The target was an HPr family phosphocarrier protein from Eubacteriales, or possibly one domain of it. The site was an acidic surface of loops, adjoining strands and the end of a helix. The binder was an antibody Fv with a heavy chain (HC) and a light chain (LC).

Target sequence: MIEIQVKINSTEEALRIVKEADKLDNDVDFMNGRVMVDAKSVIGVLSSDFSKPCKIVLLAERSDPGVETFIQTIQDNILKMEDTKR

Starting binder: VH: EVQLVESGGGLVQPGGSLRLSCAASGFNLSYHAMHWVRQAPGKGLEWVAATPPLYGSTTYADSVKGRFTISADTSKNTAYLQMNSLRAEDTAVYYCARGRGQRSGAVSYWGQGTLVTVSS VL: DIQMTQSPSSLSASVGDRVTITCRASQSISNYLAWYQQKPGKAPKLLIYSASSLRSGVPSRFSGSRSGTDFTLTISSLQPEDFATYYCQQSYRGYTFGQGTKVEIK

A model of the two together, with the target as the first chain:
Amino acid sequence: MIEIQVKINSTEEALRIVKEADKLDNDVDFMNGRVMVDAKSVIGVLSSDFSKPCKIVLLAERSDPGVETFIQTIQDNILKMEDTKR
Amino acid sequence: EVQLVESGGGLVQPGGSLRLSCAASGFNLSYHAMHWVRQAPGKGLEWVAATPPLYGSTTYADSVKGRFTISADTSKNTAYLQMNSLRAEDTAVYYCARGRGQRSGAVSYWGQGTLVTVSS
Amino acid sequence: DIQMTQSPSSLSASVGDRVTITCRASQSISNYLAWYQQKPGKAPKLLIYSASSLRSGVPSRFSGSRSGTDFTLTISSLQPEDFATYYCQQSYRGYTFGQGTKVEIK
Repeated sequence: MIEIQVKINSTEEALRIVKEADKLDNDVDFMNGRVMVDAKSVIGVLSSDFSKPCKIVLLAERSDPGVETFIQTIQDNILKMEDTKR
Repeated sequence: EVQLVESGGGLVQPGGSLRLSCAASGFNLSYHAMHWVRQAPGKGLEWVAATPPLYGSTTYADSVKGRFTISADTSKNTAYLQMNSLRAEDTAVYYCARGRGQRSGAVSYWGQGTLVTVSS
Repeated sequence: DIQMTQSPSSLSASVGDRVTITCRASQSISNYLAWYQQKPGKAPKLLIYSASSLRSGVPSRFSGSRSGTDFTLTISSLQPEDFATYYCQQSYRGYTFGQGTKVEIK
């Protein structure tokens, strides 16, 4: 399980994250404060307040297909990343 | 390298019980919704049951509620379908499948299937 | 329960034809719709998820679209390997497959 703290500065950045998350064959959650929504949902993510802490919870291993590409594509938005085995 | 291998199918009498296994390899089963989908000979696909990743509730098709139980053993990376009170209409190939994600609900990987025949 | 009605039940087509298969949901399911291909004696294969998203490795001649509760799978130029049965599946509430559409060689 990979937890990624992100900073989102625009609607365009949020939409890119949603689009790239939707390519993954994994569950991806978006946490905004205490609220958790599907990171693959445009409406869910865009309804969030980006001034609050944002976190991506990726139910995956680093070796899972597309995961490294996802991380690399959003790297400019990453503040912190933790990889916790479950 | 993702593989799903079903086992436990066979011939069983009406009213009998059978447990199917789905051995998973190449991924962590606890991170994925696991599904059972069946197909009667010459017929279409029918969803049977799903277990969620990490959290959430198991779900069942109305045709199997109260008779079938889906479960998973993460220590063995294996999903199960316990089938009780079997009927002739339960005769089908049973596929194990891995979900893309909880909300999208599509299944992306499938096993080869195991045949269950319910007949006197 | 959400019912998924596919049409047509079968069709005949030639290599190179544009093929369109329709699936109608009995209620709104947002974009929680997938398309599968199945060949005889084999497990189904996921083609399209989220109504219009093409799975990695699936040829670009396949596309999906949504208009309200109507969903369409299109094969822009049918190839010999595309003769199969196609299923839609909703995942908005529970999981329901359409009855299937068999695509046969003319």

All structures were computed, and the effect of each swap was inferred from the predicted interface rather than measured. Numbering is sequential along each chain, and residues without an HC or LC label belong to the target.

Initially, the binder's CDR-H3 lay along the stretch from D22 to D27 and reached D38, while CDR-H1 met M1, N26, L59 to E61 and R86. Each mutant was built on and compared with the best design so far, termed the reference.

The first mutant, HC R100S, replaced a CDR-H3 arginine that formed a salt bridge with D25 and hydrogen bonds to the backbone of D22, L24 and N26, while lying near the like-charged K40. Predicted affinity worsened. Serine only grazed D25 and D27, and new hydrogen bonds from HC G101 and HC Y109 were offset by losses nearby. Serine probably lacked the reach and charge this position needed.

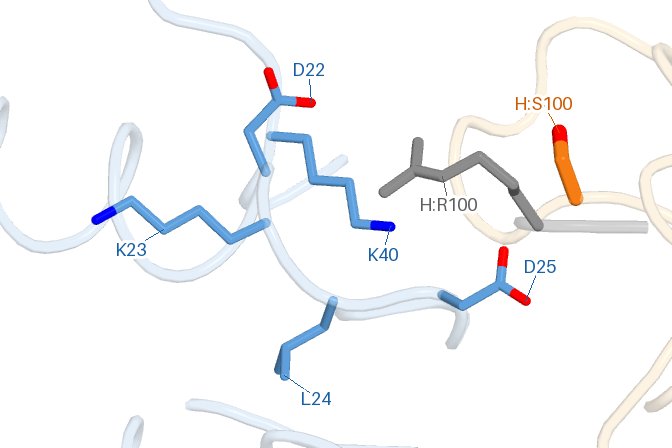
HC R100S near target D22, L24, D25 and K40, with the old side chain gray, the new one orange and target residues blue. In every panel, a dashed line is a polar contact in that particular model; the text counts only contacts that most of the models share.

LC Y95P changed a CDR-L3 tyrosine with no stable target contact. The model suggested more avid binding, and this mutant became the reference. Proline made no contact either, but HC R100 gained a salt bridge with D22. Since proline restricts the backbone, an indirect effect on the neighboring loops was plausible.

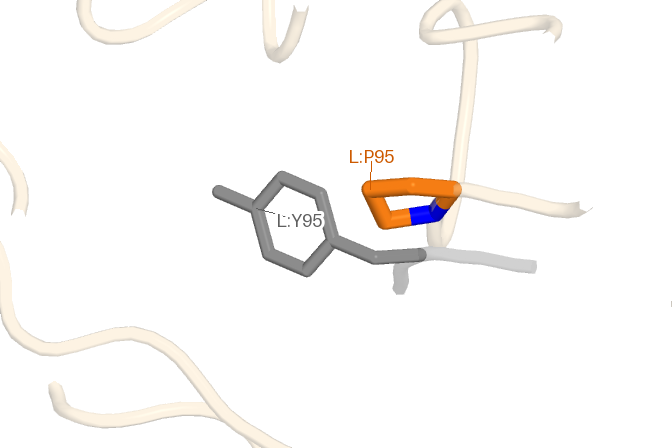
LC Y95P, with no target residue close enough to be drawn.

HC Y31L + HC R98D + LC S50R altered three loops. HC Y31 had hydrogen-bonded to the backbone of M1 and R86 and packed against both and L59 to E61, HC R98 had grazed D25, and LC S50 had hydrogen-bonded to D22. The mutant was predicted to bind far worse and could not be placed reliably on the target. Losing the aromatic ring or putting a negative charge near D25 could have contributed, but no swap was isolated.

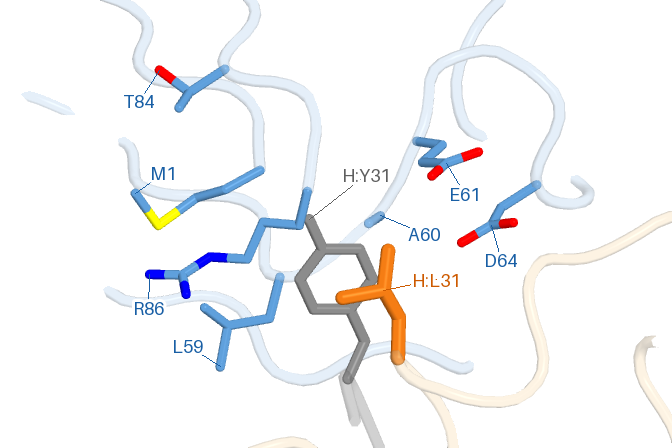
HC Y31L beside target M1, L59, A60, E61 and R86.

HC S30G removed a CDR-H1 side chain that only brushed R86. Modelled engagement was essentially preserved, and the reference stood. Glycine made no lasting contact, suggesting that the serine had contributed little.

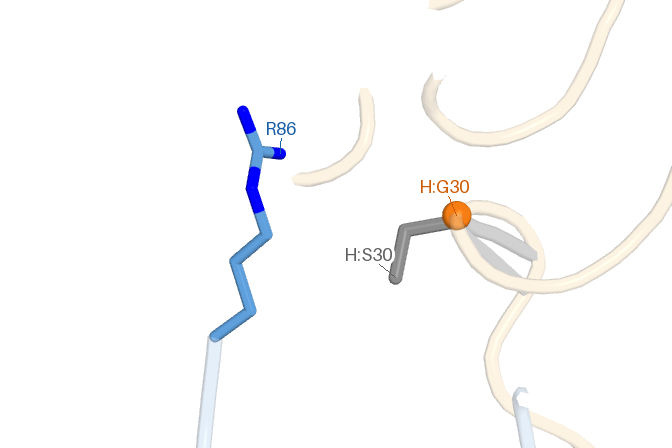
HC S30G near target R86.

HC P52F replaced a CDR-H2 proline that had no consistent contact with the target. The computed outcome was a gain in binding, and the swap was carried forward. Phenylalanine also stayed off the target, but HC R103 gained packing and a backbone hydrogen bond with D27, and HC V2 packed against P65. HC P53 and HC L54 left L59, and HC R100 lost its salt bridge with D22. The benefit may have come from a slight reseating of the binder.

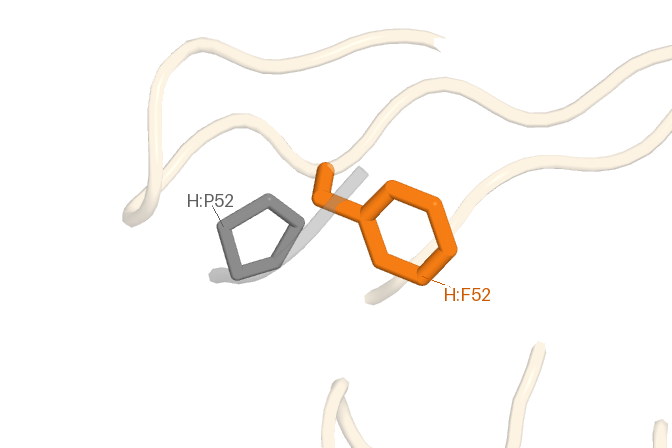
HC P52F, with no target residue within drawing range.

HC R98Y exchanged an arginine at the base of CDR-H3 that hydrogen-bonded to the D25 backbone. Predicted affinity fell sharply, and no dependable binding arrangement emerged. A rigid, neutral ring probably could not replace a flexible, positive hydrogen-bond donor beside the acidic loop.

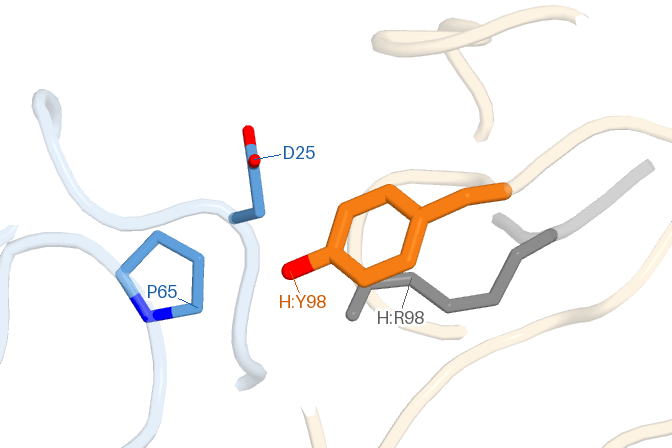
HC R98Y near target D25 and P65.

LC R93N changed a CDR-L3 arginine that made no steady contact. The mutant was expected to bind much as before and was not retained. Asparagine likewise stayed clear of the target, so positive charge seemed dispensable here.

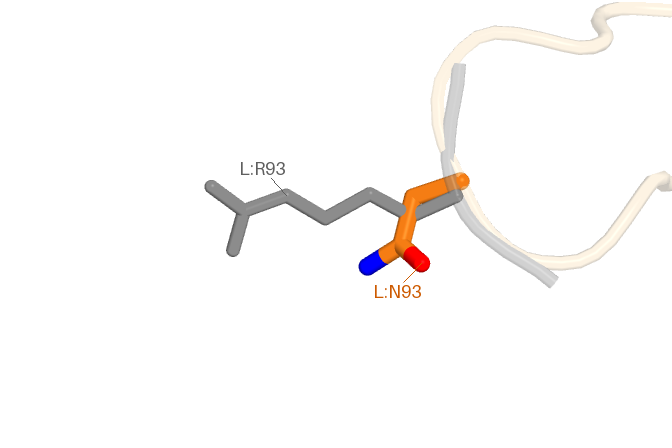
LC R93N, with no target residue near enough to appear.

HC N28T + HC R100I + HC R103K replaced three contact residues. HC N28 had hydrogen-bonded to E61, and HC R100 had held D25 and the backbone of D22 and L24. HC R103 had formed salt bridges with D29 and D38, hydrogen-bonded to the V28 backbone and contacted D27. Binding was predicted to be far worse, with no reliable placement. Isoleucine could not supply arginine's polar contacts, and lysine has fewer hydrogen-bond donors, but their individual effects were unresolved.

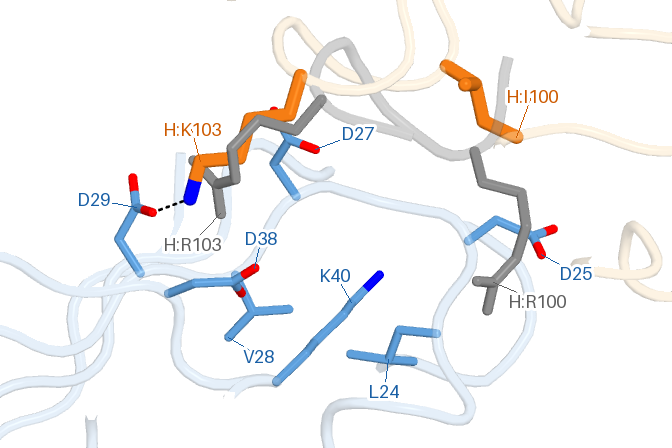
HC R103K and HC R100I among target L24, D25, D27, V28, D29, D38 and K40.

HC N28Y + HC S30G + LC Y32L replaced the asparagine that hydrogen-bonded to E61 and two residues without stable contacts, in CDR-H1 and CDR-L1. Modelled engagement was enhanced, and all three swaps entered the reference. HC Y28 packed against E61 and R86, while the other two stayed off the target. The ring's broader surface was a plausible cause, and HC S30G alone had been neutral earlier, but a contribution from LC Y32L could not be excluded.

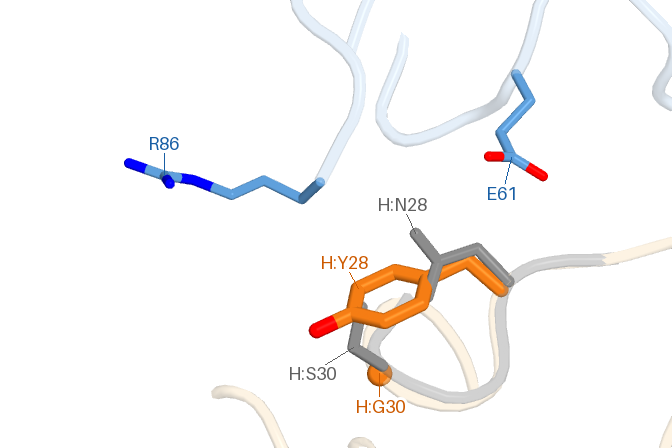
HC N28Y and HC S30G near target E61 and R86.

HC R100W put tryptophan in place of the arginine that bridged to D25 and bonded to the backbone of D22 and L24. The computed result was a large loss of binding, and the complex had no well-defined geometry. Bulk apparently did not substitute for a charged group with several hydrogen-bond donors.

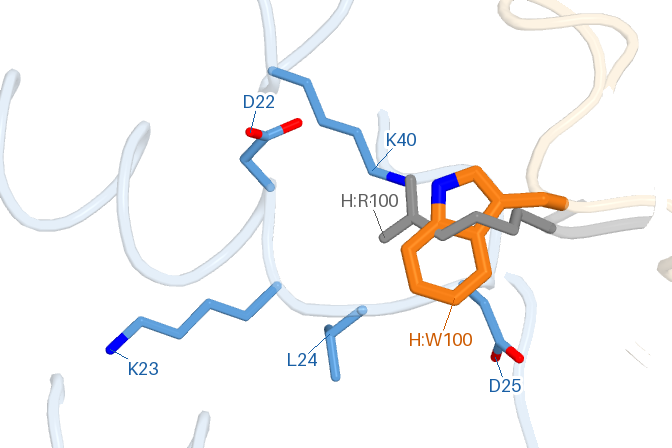
HC R100W near target D22, L24, D25 and K40.

HC G101S added a side chain where CDR-H3 passed lightly over D25, N26 and D27. Predicted affinity dropped steeply. Serine packed against D27 and HC R100 gained a backbone hydrogen bond with N26, but HC R103 lost its own with D27. The loop may have depended on glycine's small size or backbone freedom.

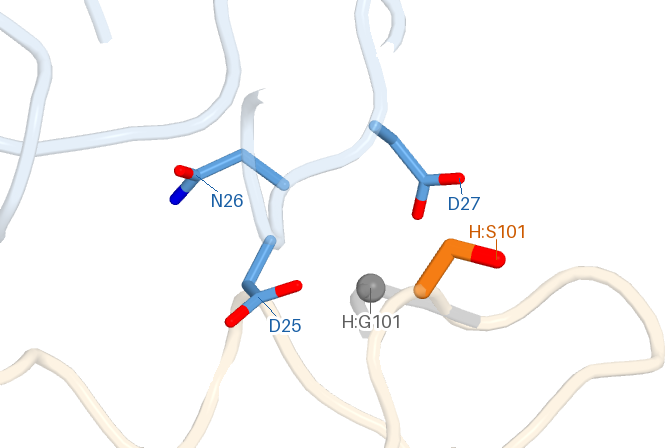
HC G101S beside target D25, N26 and D27.

HC R100Q replaced the arginine contacting D22, L24 and D25 with a neutral amide. The mutant was expected to bind much less avidly, and its position on the target was uncertain. Glutamine can donate hydrogen bonds, but it is shorter and forms no salt bridge, which probably mattered.

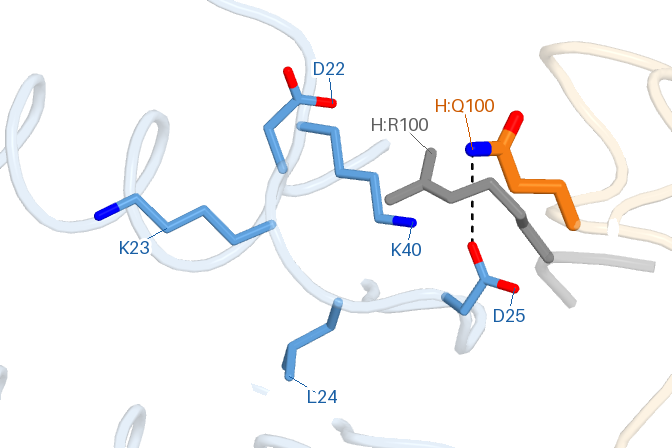
HC R100Q near target D22, L24, D25 and K40.

HC R100M exchanged the same D25-bound arginine for a long, flexible, nonpolar residue. It was predicted to bind far worse, again without a trustworthy placement. Methionine resembles arginine's stalk, so the result pointed to the guanidinium tip as the important part.

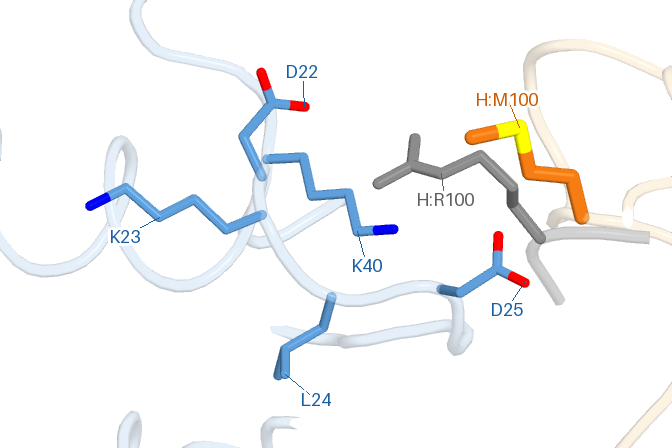
HC R100M near target D22, L24, D25 and K40.

HC R103W replaced the CDR-H3 arginine that paired with D29 and D38 and also contacted D27 and V28. Modelled engagement was severely impaired. Tryptophan hydrogen-bonded to D29 and packed against M36, V37 and D38. Contacts with L59 and D22 were gained elsewhere, while that with P65 was lost. The added packing apparently could not make up for the missing salt bridges.

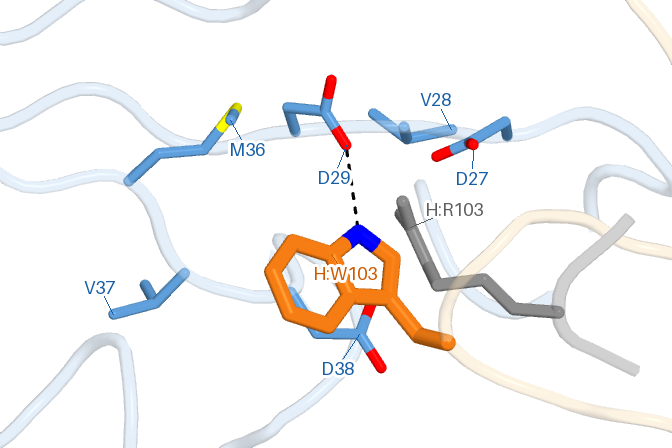
HC R103W among target D27, V28, D29, M36, V37 and D38.

HC Q102S shortened a CDR-H3 residue whose backbone hydrogen-bonded to D27. The computed outcome was a loss of binding. Serine kept that bond, while HC Y28 lost its packing against E61. The local contacts did not explain the decline.

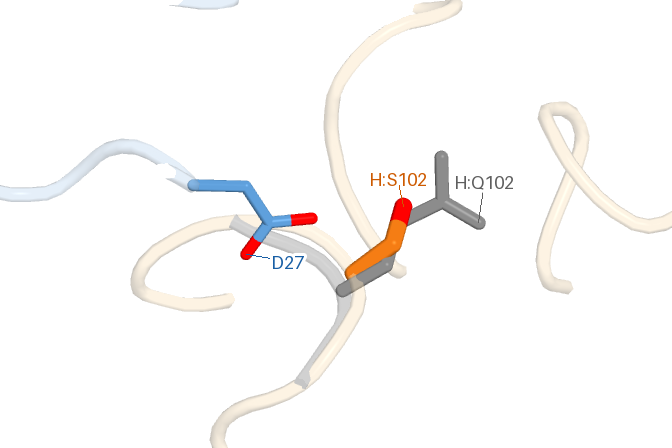
HC Q102S beside target D27.

HC Y55R + HC R103Y + LC Y92F changed the arginine that bridged D29 and D38, along with two tyrosines, in CDR-H2 and CDR-L3, that lacked steady contacts. Predicted affinity worsened greatly. HC R55 formed salt bridges with D27 and D29, and HC Y103 hydrogen-bonded to D29. Among other shifts, HC Y28 left E61 and LC Y49 lost a hydrogen bond to D22. Supplying arginine from another loop seemed not to replace HC R103, although the swaps were not separated.

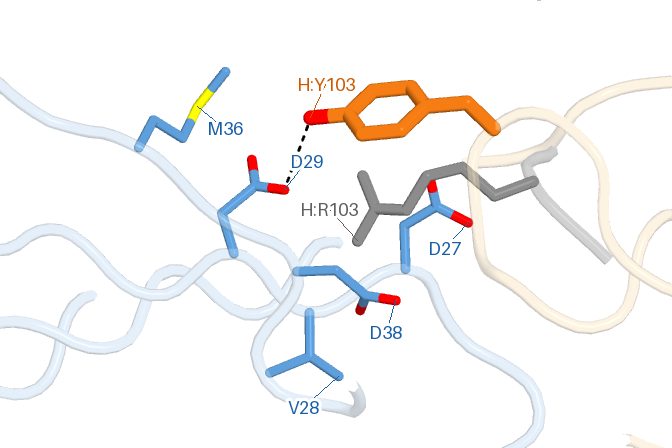
HC R103Y near target D27, V28, D29, M36 and D38.

HC R103S cut the arginine spanning D29 and D38 down to a small polar residue. The model indicated much weaker binding. Serine hydrogen-bonded to D38, and contacts with L59 and N26 appeared elsewhere. Since both small and bulky neutral residues fared poorly, loss of the salt bridges was the likeliest shared cause.

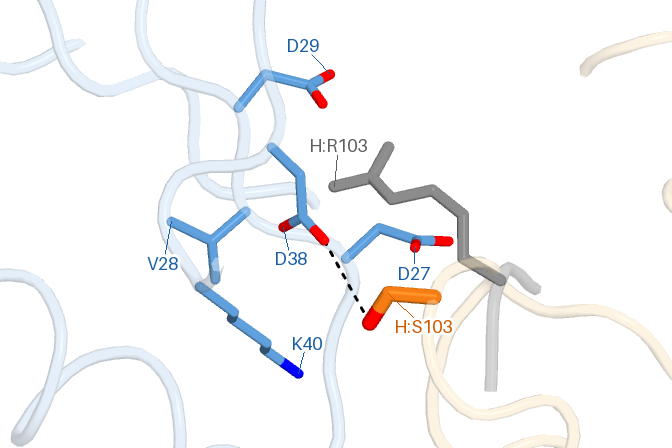
HC R103S near target D27, V28, D29, D38 and K40.

The best design carried HC N28Y + HC S30G + HC P52F + LC Y32L + LC Y95P. It was predicted to bind far better than the starting design, with a confidently modelled interface.

Final binder: VH: EVQLVESGGGLVQPGGSLRLSCAASGFYLGYHAMHWVRQAPGKGLEWVAATFPLYGSTTYADSVKGRFTISADTSKNTAYLQMNSLRAEDTAVYYCARGRGQRSGAVSYWGQGTLVTVSS VL: DIQMTQSPSSLSASVGDRVTITCRASQSISNLLAWYQQKPGKAPKLLIYSASSLRSGVPSRFSGSRSGTDFTLTISSLQPEDFATYYCQQSYRGPTFGQGTKVEIK

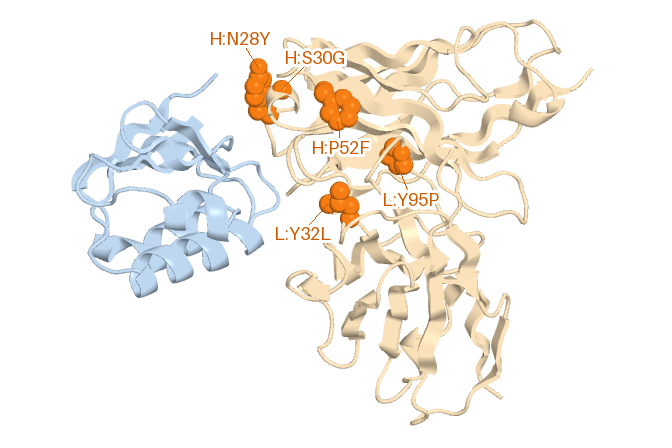
The final complex, with the target pale blue, the binder pale orange and side chains that differ from the start shown as orange spheres.

Overall, the predictions favored arginines placed against the target's aspartates and exposed backbone. HC R100 engaged D25 and the backbone of D22 and L24, HC R103 paired with D29 and D38, and HC R98 bonded to the D25 backbone. Between them, glycine was preferred to serine at HC 101, and glutamine to serine at HC 102. LC R55 added a salt bridge with D25 and LC Y49 bonded to D22, though neither was varied.

At the adjoining patch, the best design placed tyrosines at HC 28, against E61 and R86, and at HC 31, against M1, L59 and A60, although neither was tested alone. Away from direct contact, the predictions favored phenylalanine at HC 52 and proline at LC 95. They argued most strongly against replacing the CDR-H3 arginines with neutral residues or adding a side chain at HC 101, even where doing so created new contacts.